Biochemist: The target is an HPr-related protein of the phosphotransferase system from Lentisphaera, possibly just one domain of it, and the binder is a nanobody.

Target sequence: MNRQIKVTVSNEYGLHARPAAMIVRALGDFESEVLLKTDSEEANCRNILDLMSLAAACGQELDIHANGPDSEDAINKLKDLFESKFGE

Starting nanobody: EVQLVESGGGLVQTGGSLRLSCTASGSLSSFKVMGWYRQVPGTQYELVAGITSSGRTDYEDSVKGRFTISRDNAKNTLYLQMNSLKPEDTGMYYCAGIERGYPDLSWGQGTQVTVSS

Modelled complex:
Amino acid sequence: MNRQIKVTVSNEYGLHARPAAMIVRALGDFESEVLLKTDSEEANCRNILDLMSLAAACGQELDIHANGPDSEDAINKLKDLFESKFGE
Amino acid sequence: EVQLVESGGGLVQTGGSLRLSCTASGSLSSFKVMGWYRQVPGTQYELVAGITSSGRTDYEDSVKGRFTISRDNAKNTLYLQMNSLKPEDTGMYYCAGIERGYPDLSWGQGTQVTVSS
């Protein structure tokens, strides 16, 4: 089913290649389609290059959209990553 | 759908250099982001370097300072300059990108890079 939440990038260097890789790995356990969105762009969370293209900086707010049978669990996993600052 | 073709791989000694090229059948400007992935046999694909349409670059930590991604829109070509090569850089290198309006990653066929000790 569809789920949507807001998150804030709080790690110092923003959504660079390492956090993007962590997001992709985290979704390996889930079937849902997951997008990150800004006001003007969206990125497929299963694609590191797409996530990098957002150029999201520390302090920036993003929307997570998940659609699928495990969308709630997938969103909660990503929320945890953002809240833990991707361990940075 | 734009096709991507890599070239420039080969055998090189440790400490050597190679420049990989990736030509597109359409315009590079149609890609919102492009990059280079590599795969060592038996492992997962690893993003080596990426470049956005605005020219912002990012690199995997182990290649930072040694590899440079660039593009030449006039030649419709993406490059990866690889300096100070190490045996652990050995792998199949793929040009990849995401076109605006196409959600899936486009991949080339790959070019082999082998670094001998």

How does it sit?

Structural biologist: All structures and outcomes here are computed, with no experiment behind them. Numbering runs sequentially along each chain, without an antibody scheme. The nanobody's V33 (CDR1), I98 (CDR3) and framework residues Y37 and L47 gather around L49 on a target helix. Nanobody K32 forms a salt bridge with target D50, while R56 and D58 in CDR2 hydrogen-bond to the target backbone at M52 and A17, respectively.

Biochemist: The first step is I98V. That isoleucine rests against target L49 and D50.

Structural biologist: The predicted effect is neutral, so the parent sequence stays. Valine, one carbon shorter, keeps D50 but loses L49, while nanobody K32 gains contact with target S53. The loss and gain may offset each other.

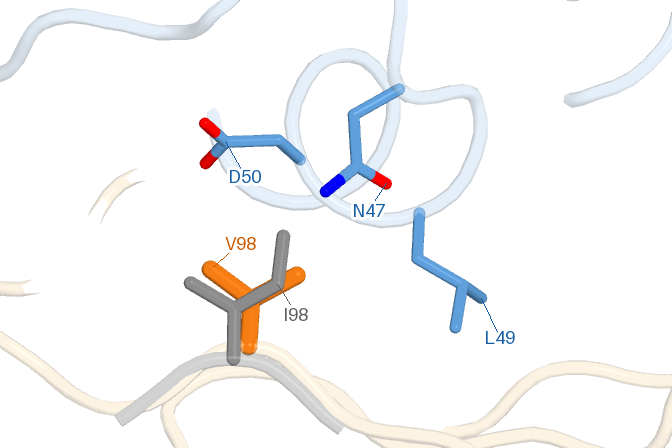
I98V beside target N47, L49 and D50, with the old side chain gray, the new one orange and the target's residues blue. Only one of the repeated predictions is pictured each time, with dashes for its possible hydrogen bonds; the text counts only contacts that most of the models share.

Biochemist: What about G35N, D58N and L105M together? G35 in CDR1 grazes target L49, D58 bonds to A17, and L105 in CDR3 brushes N47 and L49.

Structural biologist: This variant is predicted to bind worse and is dropped. It has no reliable pose. A side chain at 35 could crowd target L49, or the charge at 58 could matter, but the three changes cannot be separated.

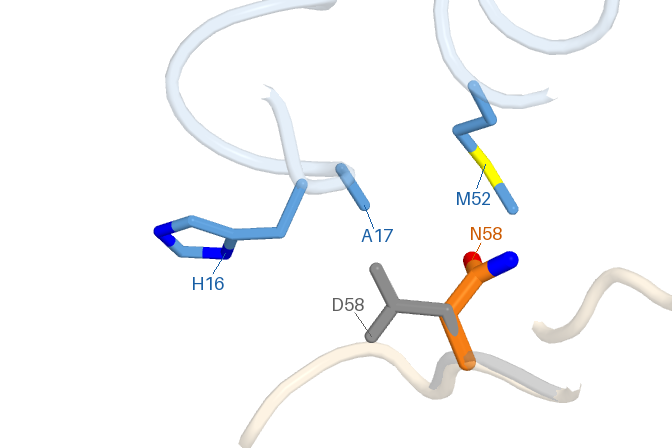
D58N laid onto the parent's pose, near target H16, A17 and M52.

Biochemist: And D104E, at a CDR3 position with no lasting contact with the target?

Structural biologist: Predicted binding is essentially unchanged, and we keep the parent. Glutamate finds no steady partner either, which probably explains why its extra length matters so little.

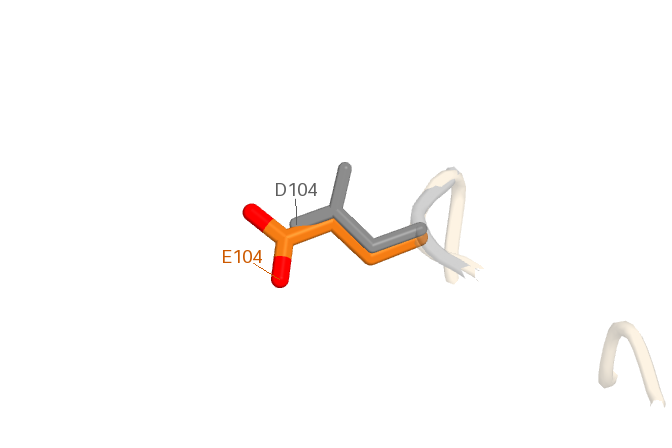
D104E, with no target residue close enough to draw.

Biochemist: Next come K32T, I98N and L105M. K32 pairs with target D50, I98 meets L49 and D50, and L105 lightly touches N47 and L49.

Structural biologist: The predicted effect is negative, so none is kept. The pose becomes uncertain. Threonine cannot form the salt bridge, and asparagine puts a polar group beside a hydrophobic leucine. Either could contribute.

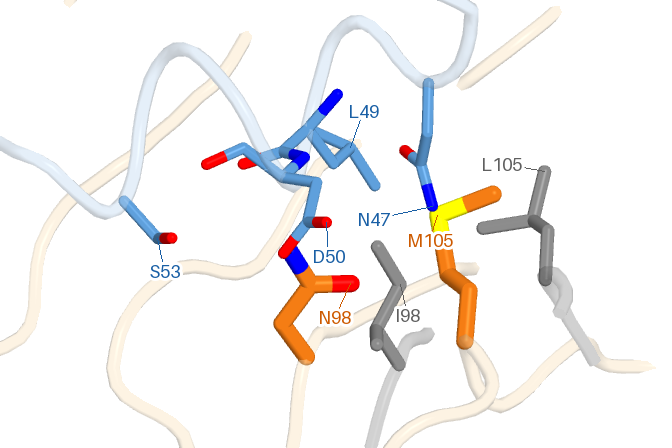
I98N and L105M with target N47, L49, D50 and S53.

Biochemist: How does V33L fare? The valine lies against target L49 and S53.

Structural biologist: It is predicted to bind worse, and valine stays. No dependable pose emerges. Leucine is also hydrophobic, but it is longer and branches farther out, so I suspect it fits poorly against the helix.

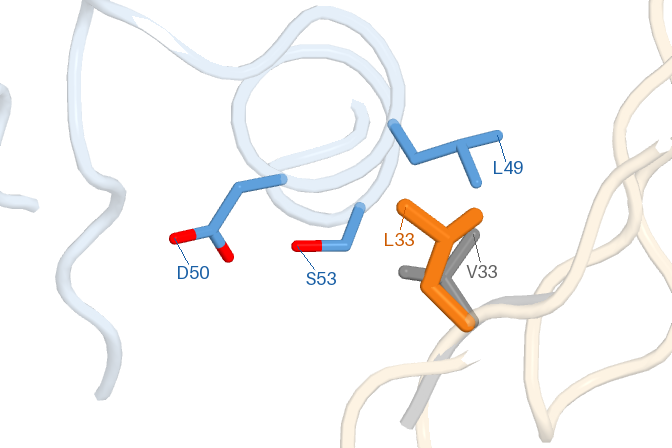
V33L laid onto the parent's pose, beside target L49, D50 and S53.

Biochemist: R56D reverses a charge. The arginine bonds to the backbone of target M52 and leans on A55.

Structural biologist: The predicted effect is negligible, leaving the parent in place. Aspartate makes no lasting contact, which suggests that the arginine's interactions contribute little overall.

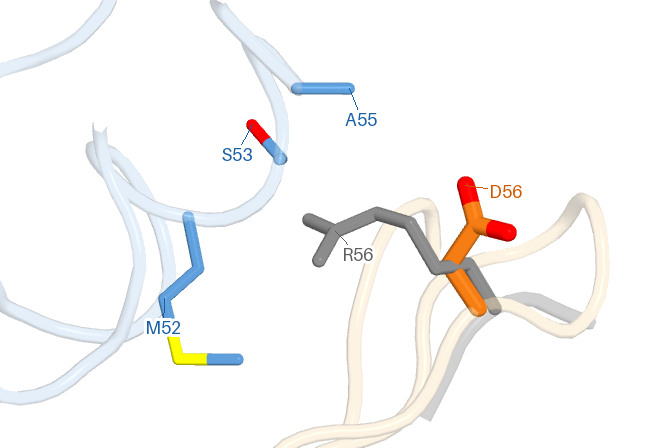
R56D near target M52, S53 and A55.

Biochemist: Now take R56M, P103S and L105N. R56 has those same contacts, P103 in CDR3 has no steady partner, and L105 skims target N47 and L49.

Structural biologist: This combination is predicted to bind far better and becomes the parent sequence. N105 hydrogen-bonds to target N47, S103 brushes N44, N47 and D50, and M56 only grazes A55. Nanobody D58 also gains a hydrogen bond to target H16. Polar residues plausibly suit the target's two asparagines, and removing proline frees a backbone NH, but no single change can take the credit.

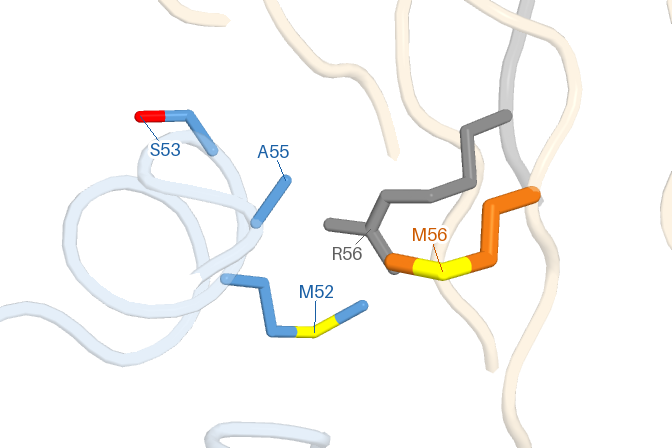
R56M near target M52, S53 and A55.

Biochemist: From there, what do G35M, I98Y and S103K do? G35 is just within reach of target L49, I98 contacts L49 and D50, and S103 skims N44, N47 and D50.

Structural biologist: Their predicted effect is strongly negative, and they are discarded. The nanobody cannot be placed with confidence. All three add bulk, so crowding around the helix is a reasonable guess.

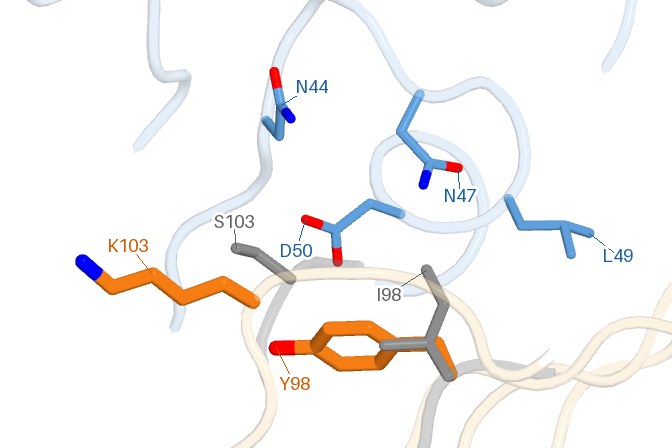
I98Y and S103K laid onto the parent's pose, with target N44, N47, L49 and D50.

Biochemist: I98V comes up again in this parent, where the isoleucine still touches target L49 and D50.

Structural biologist: This time the predicted effect is positive, and V98 joins the parent sequence. Valine again keeps only D50, but nanobody S103 gains a backbone hydrogen bond to target N44. The smaller residue may let the altered CDR3 settle closer. A change's value can depend on its neighbours.

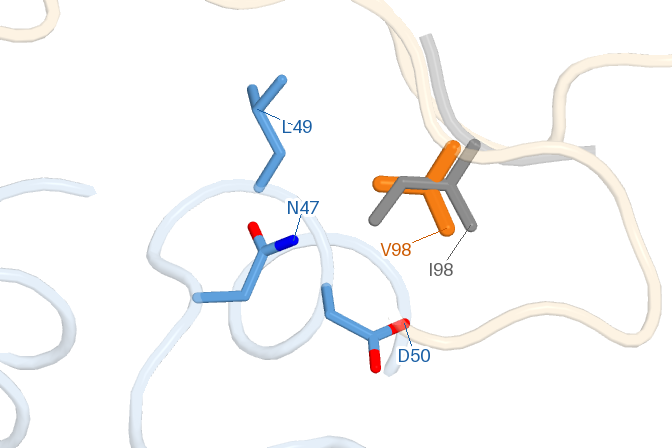
I98V beside target N47, L49 and D50.

Biochemist: Then V33I, D58Q and N105T. V33 meets target L49 and S53, D58 bonds to H16 and A17, and N105 bonds to N47.

Structural biologist: The variant is predicted to bind much worse, so the parent stands. There is no trustworthy pose to inspect. Each change reshapes a residue with an established contact, and the cost could come from any or all of them.

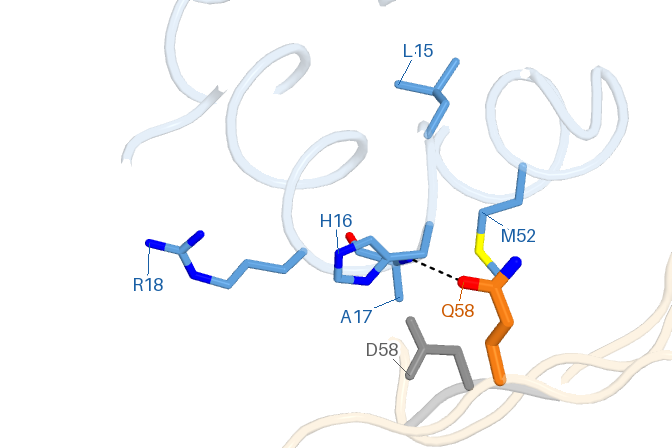
D58Q among target L15, H16, A17, R18 and M52.

Biochemist: What of G50A, D104F and N105M? Nanobody G50 in CDR2 grazes target L49 and M52, D104 now brushes N44 and N47, and N105 has its bond to N47.

Structural biologist: The predicted effect is large and negative, and we leave these behind. A50 presses against target M52, F104 only skims N47, and M105 rests on N47 and L49 without the hydrogen bond. Hydrophobic contact may be a poor substitute for that polar pairing, though the other two changes could share the blame.

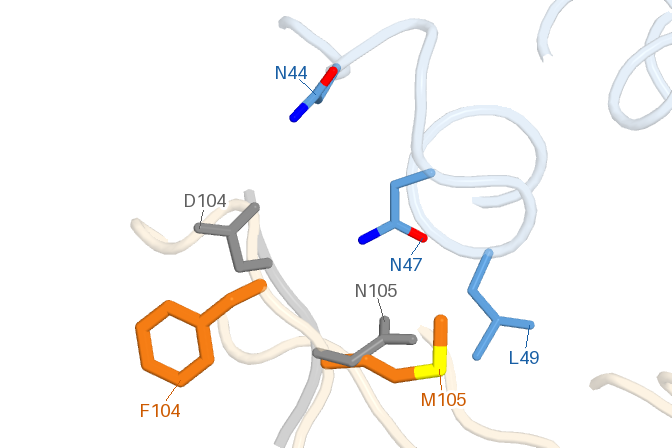
N105M and D104F with target N44, N47 and L49.

Biochemist: Y102P is a single change in CDR3. The tyrosine makes only slight contact with target D50.

Structural biologist: Proline is predicted to bind far worse and is rejected. It has no steady contact, and neighbouring S103 loses its backbone hydrogen bond to target N44. Proline restricts backbone geometry, so it probably distorts the loop.

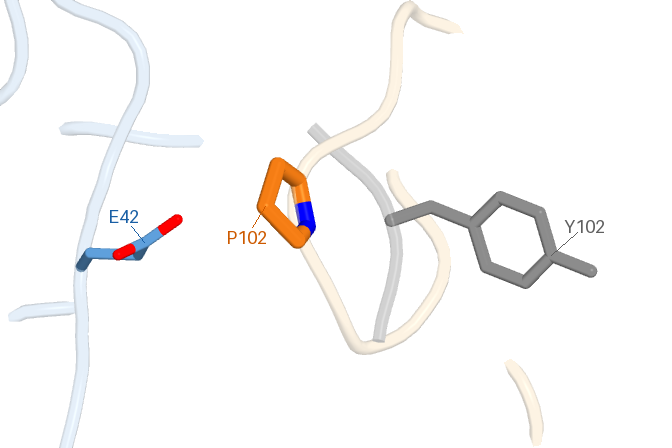
Y102P with target E42.

Biochemist: What about D58Q alone? The aspartate bonds to target H16 and to the backbone of A17, which it also lies against.

Structural biologist: The predicted effect is negative, so D58 stays. Glutamine keeps the A17 bond and contacts H16, A17 and M52, but the hydrogen bond to H16 disappears. A short, charged carboxylate seems better suited to bridging that histidine and the adjacent backbone.

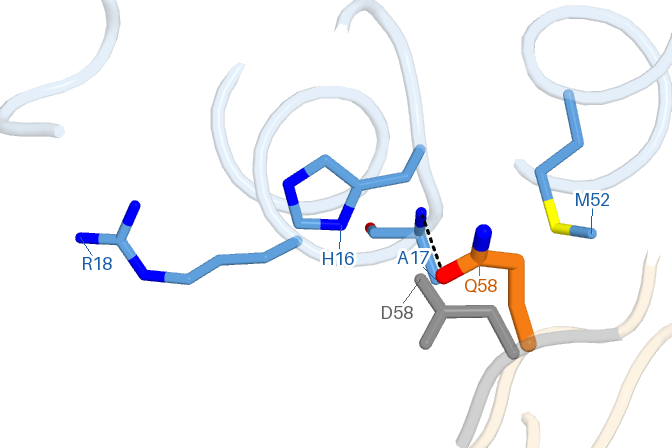
D58Q with target H16, A17, R18 and M52.

Biochemist: And S103Q? In the current parent, the serine makes backbone hydrogen bonds with target N44 and N47.

Structural biologist: Predicted binding is about the same, and serine is retained. Glutamine preserves both bonds, rests against N44 and adds a hydrogen bond to target E42, while nanobody D104 gains one to N44. The contacts don't explain why these additions bring no benefit.

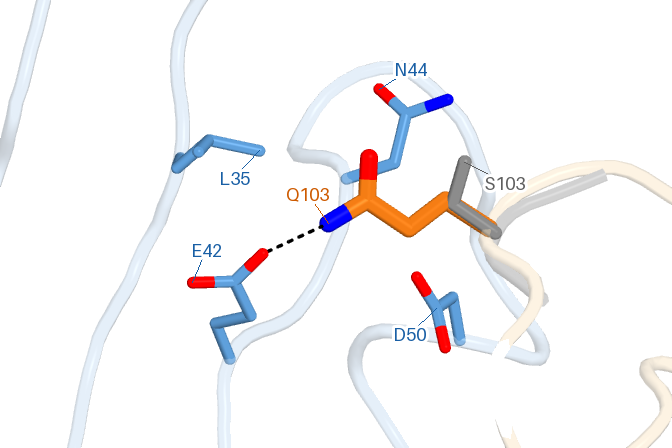
S103Q with target L35, E42, N44 and D50.

Biochemist: The next step combines V33D, Y102F and S103I. V33 sits against target L49 and S53, Y102 grazes D50, and S103 bonds to N44 and N47.

Structural biologist: It is predicted to bind far worse and goes no further. The pose is unresolved. Aspartate at 33 would put a charge against target L49 and near the acidic D50, making it a plausible but unconfirmed cause.

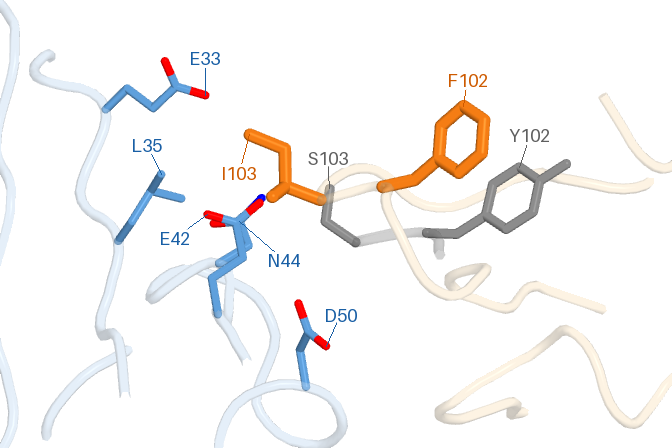
S103I and Y102F with target E33, L35, E42, N44 and D50.

Biochemist: How about T52I in CDR2? That threonine just reaches the target's M52.

Structural biologist: Isoleucine is predicted to bind better, so it enters the parent sequence. It makes fuller contact with the methionine. Threonine and isoleucine both branch close to the backbone, and replacing a hydroxyl with more hydrocarbon likely suits this nonpolar partner.

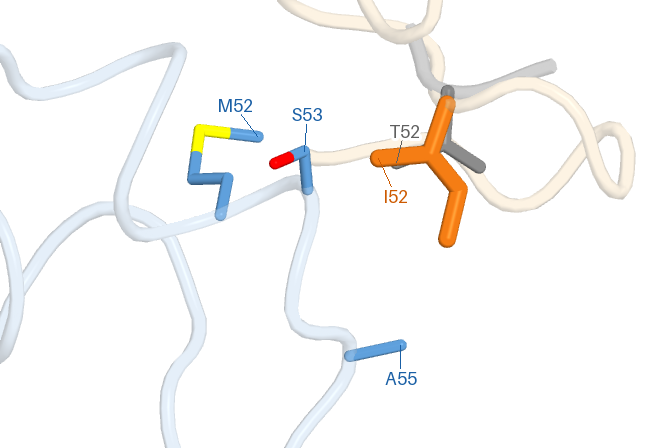
T52I beside target M52, S53 and A55.

Biochemist: D104E returns, with the aspartate now lightly touching target N44 and N47.

Structural biologist: The predicted effect is again neutral, and the parent is unchanged. Glutamate skims the same two residues, so either acid appears acceptable at this edge.

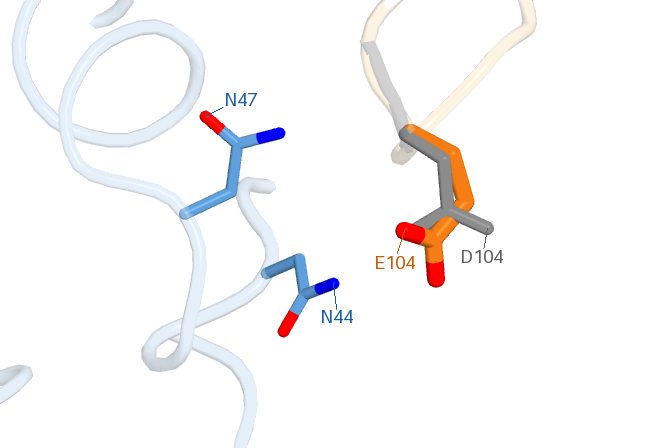
D104E near target N44 and N47.

Biochemist: And Y102E, where the tyrosine still grazes target D50?

Structural biologist: It is predicted to bind about as well, and tyrosine stays. Glutamate makes the same faint contact. The aromatic ring therefore seems dispensable, which supports a backbone explanation for the proline result.

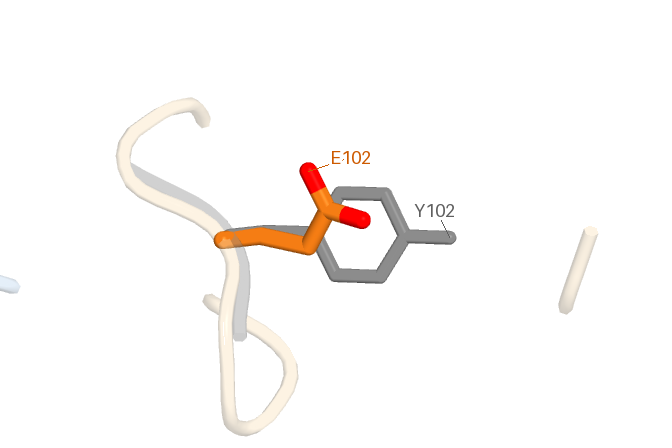
Y102E, with no target residue near enough to show.

Biochemist: Which design comes out best overall?

Structural biologist: The one carrying T52I, R56M, I98V, P103S and L105N. It is predicted to bind far better than the start, and its interface is modelled with confidence.

Final sequence: EVQLVESGGGLVQTGGSLRLSCTASGSLSSFKVMGWYRQVPGTQYELVAGIISSGMTDYEDSVKGRFTISRDNAKNTLYLQMNSLKPEDTGMYYCAGVERGYSDNSWGQGTQVTVSS

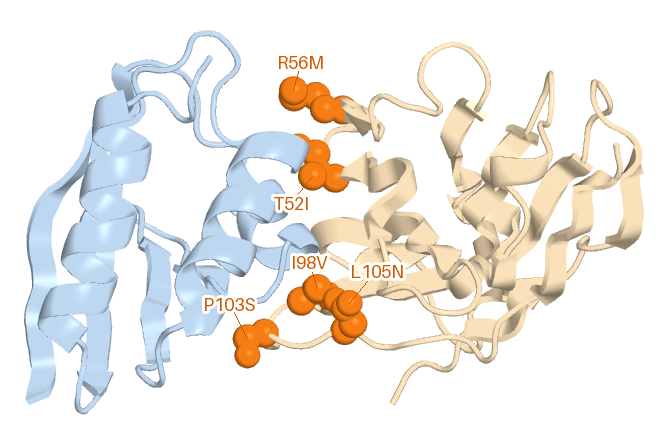
The final complex, with the target pale blue, the nanobody pale orange and side chains that differ from the start as orange spheres.

Biochemist: So what does this target want from a binder?

Structural biologist: The predictions favor a closely fitted hydrophobic centre with polar contacts around it. Nanobody V33, Y37 and L47 cover target L49, with L47 also reaching I48, and I52 supplies a nonpolar partner for target M52. Target D50 meets the positive charge of K32 and the compact V98, which is preferred over isoleucine once the polar CDR3 changes are present.

On one flank, the predictions favor aspartate at nanobody position 58, bonding to target H16 and A17. On the other, they favor a CDR3 that makes backbone hydrogen bonds from position 103 to target N44 and N47, with N105 also bonding to N47. Serine or glutamine serves at 103, and positions 56, 102 and 104 tolerate some variation.

They argue against leucine at 33, glutamine at 58 and proline at 102. Bulk at 35 or 98, a charge at 33, and loss of K32 or N105 also look risky, although that evidence comes only from combined changes.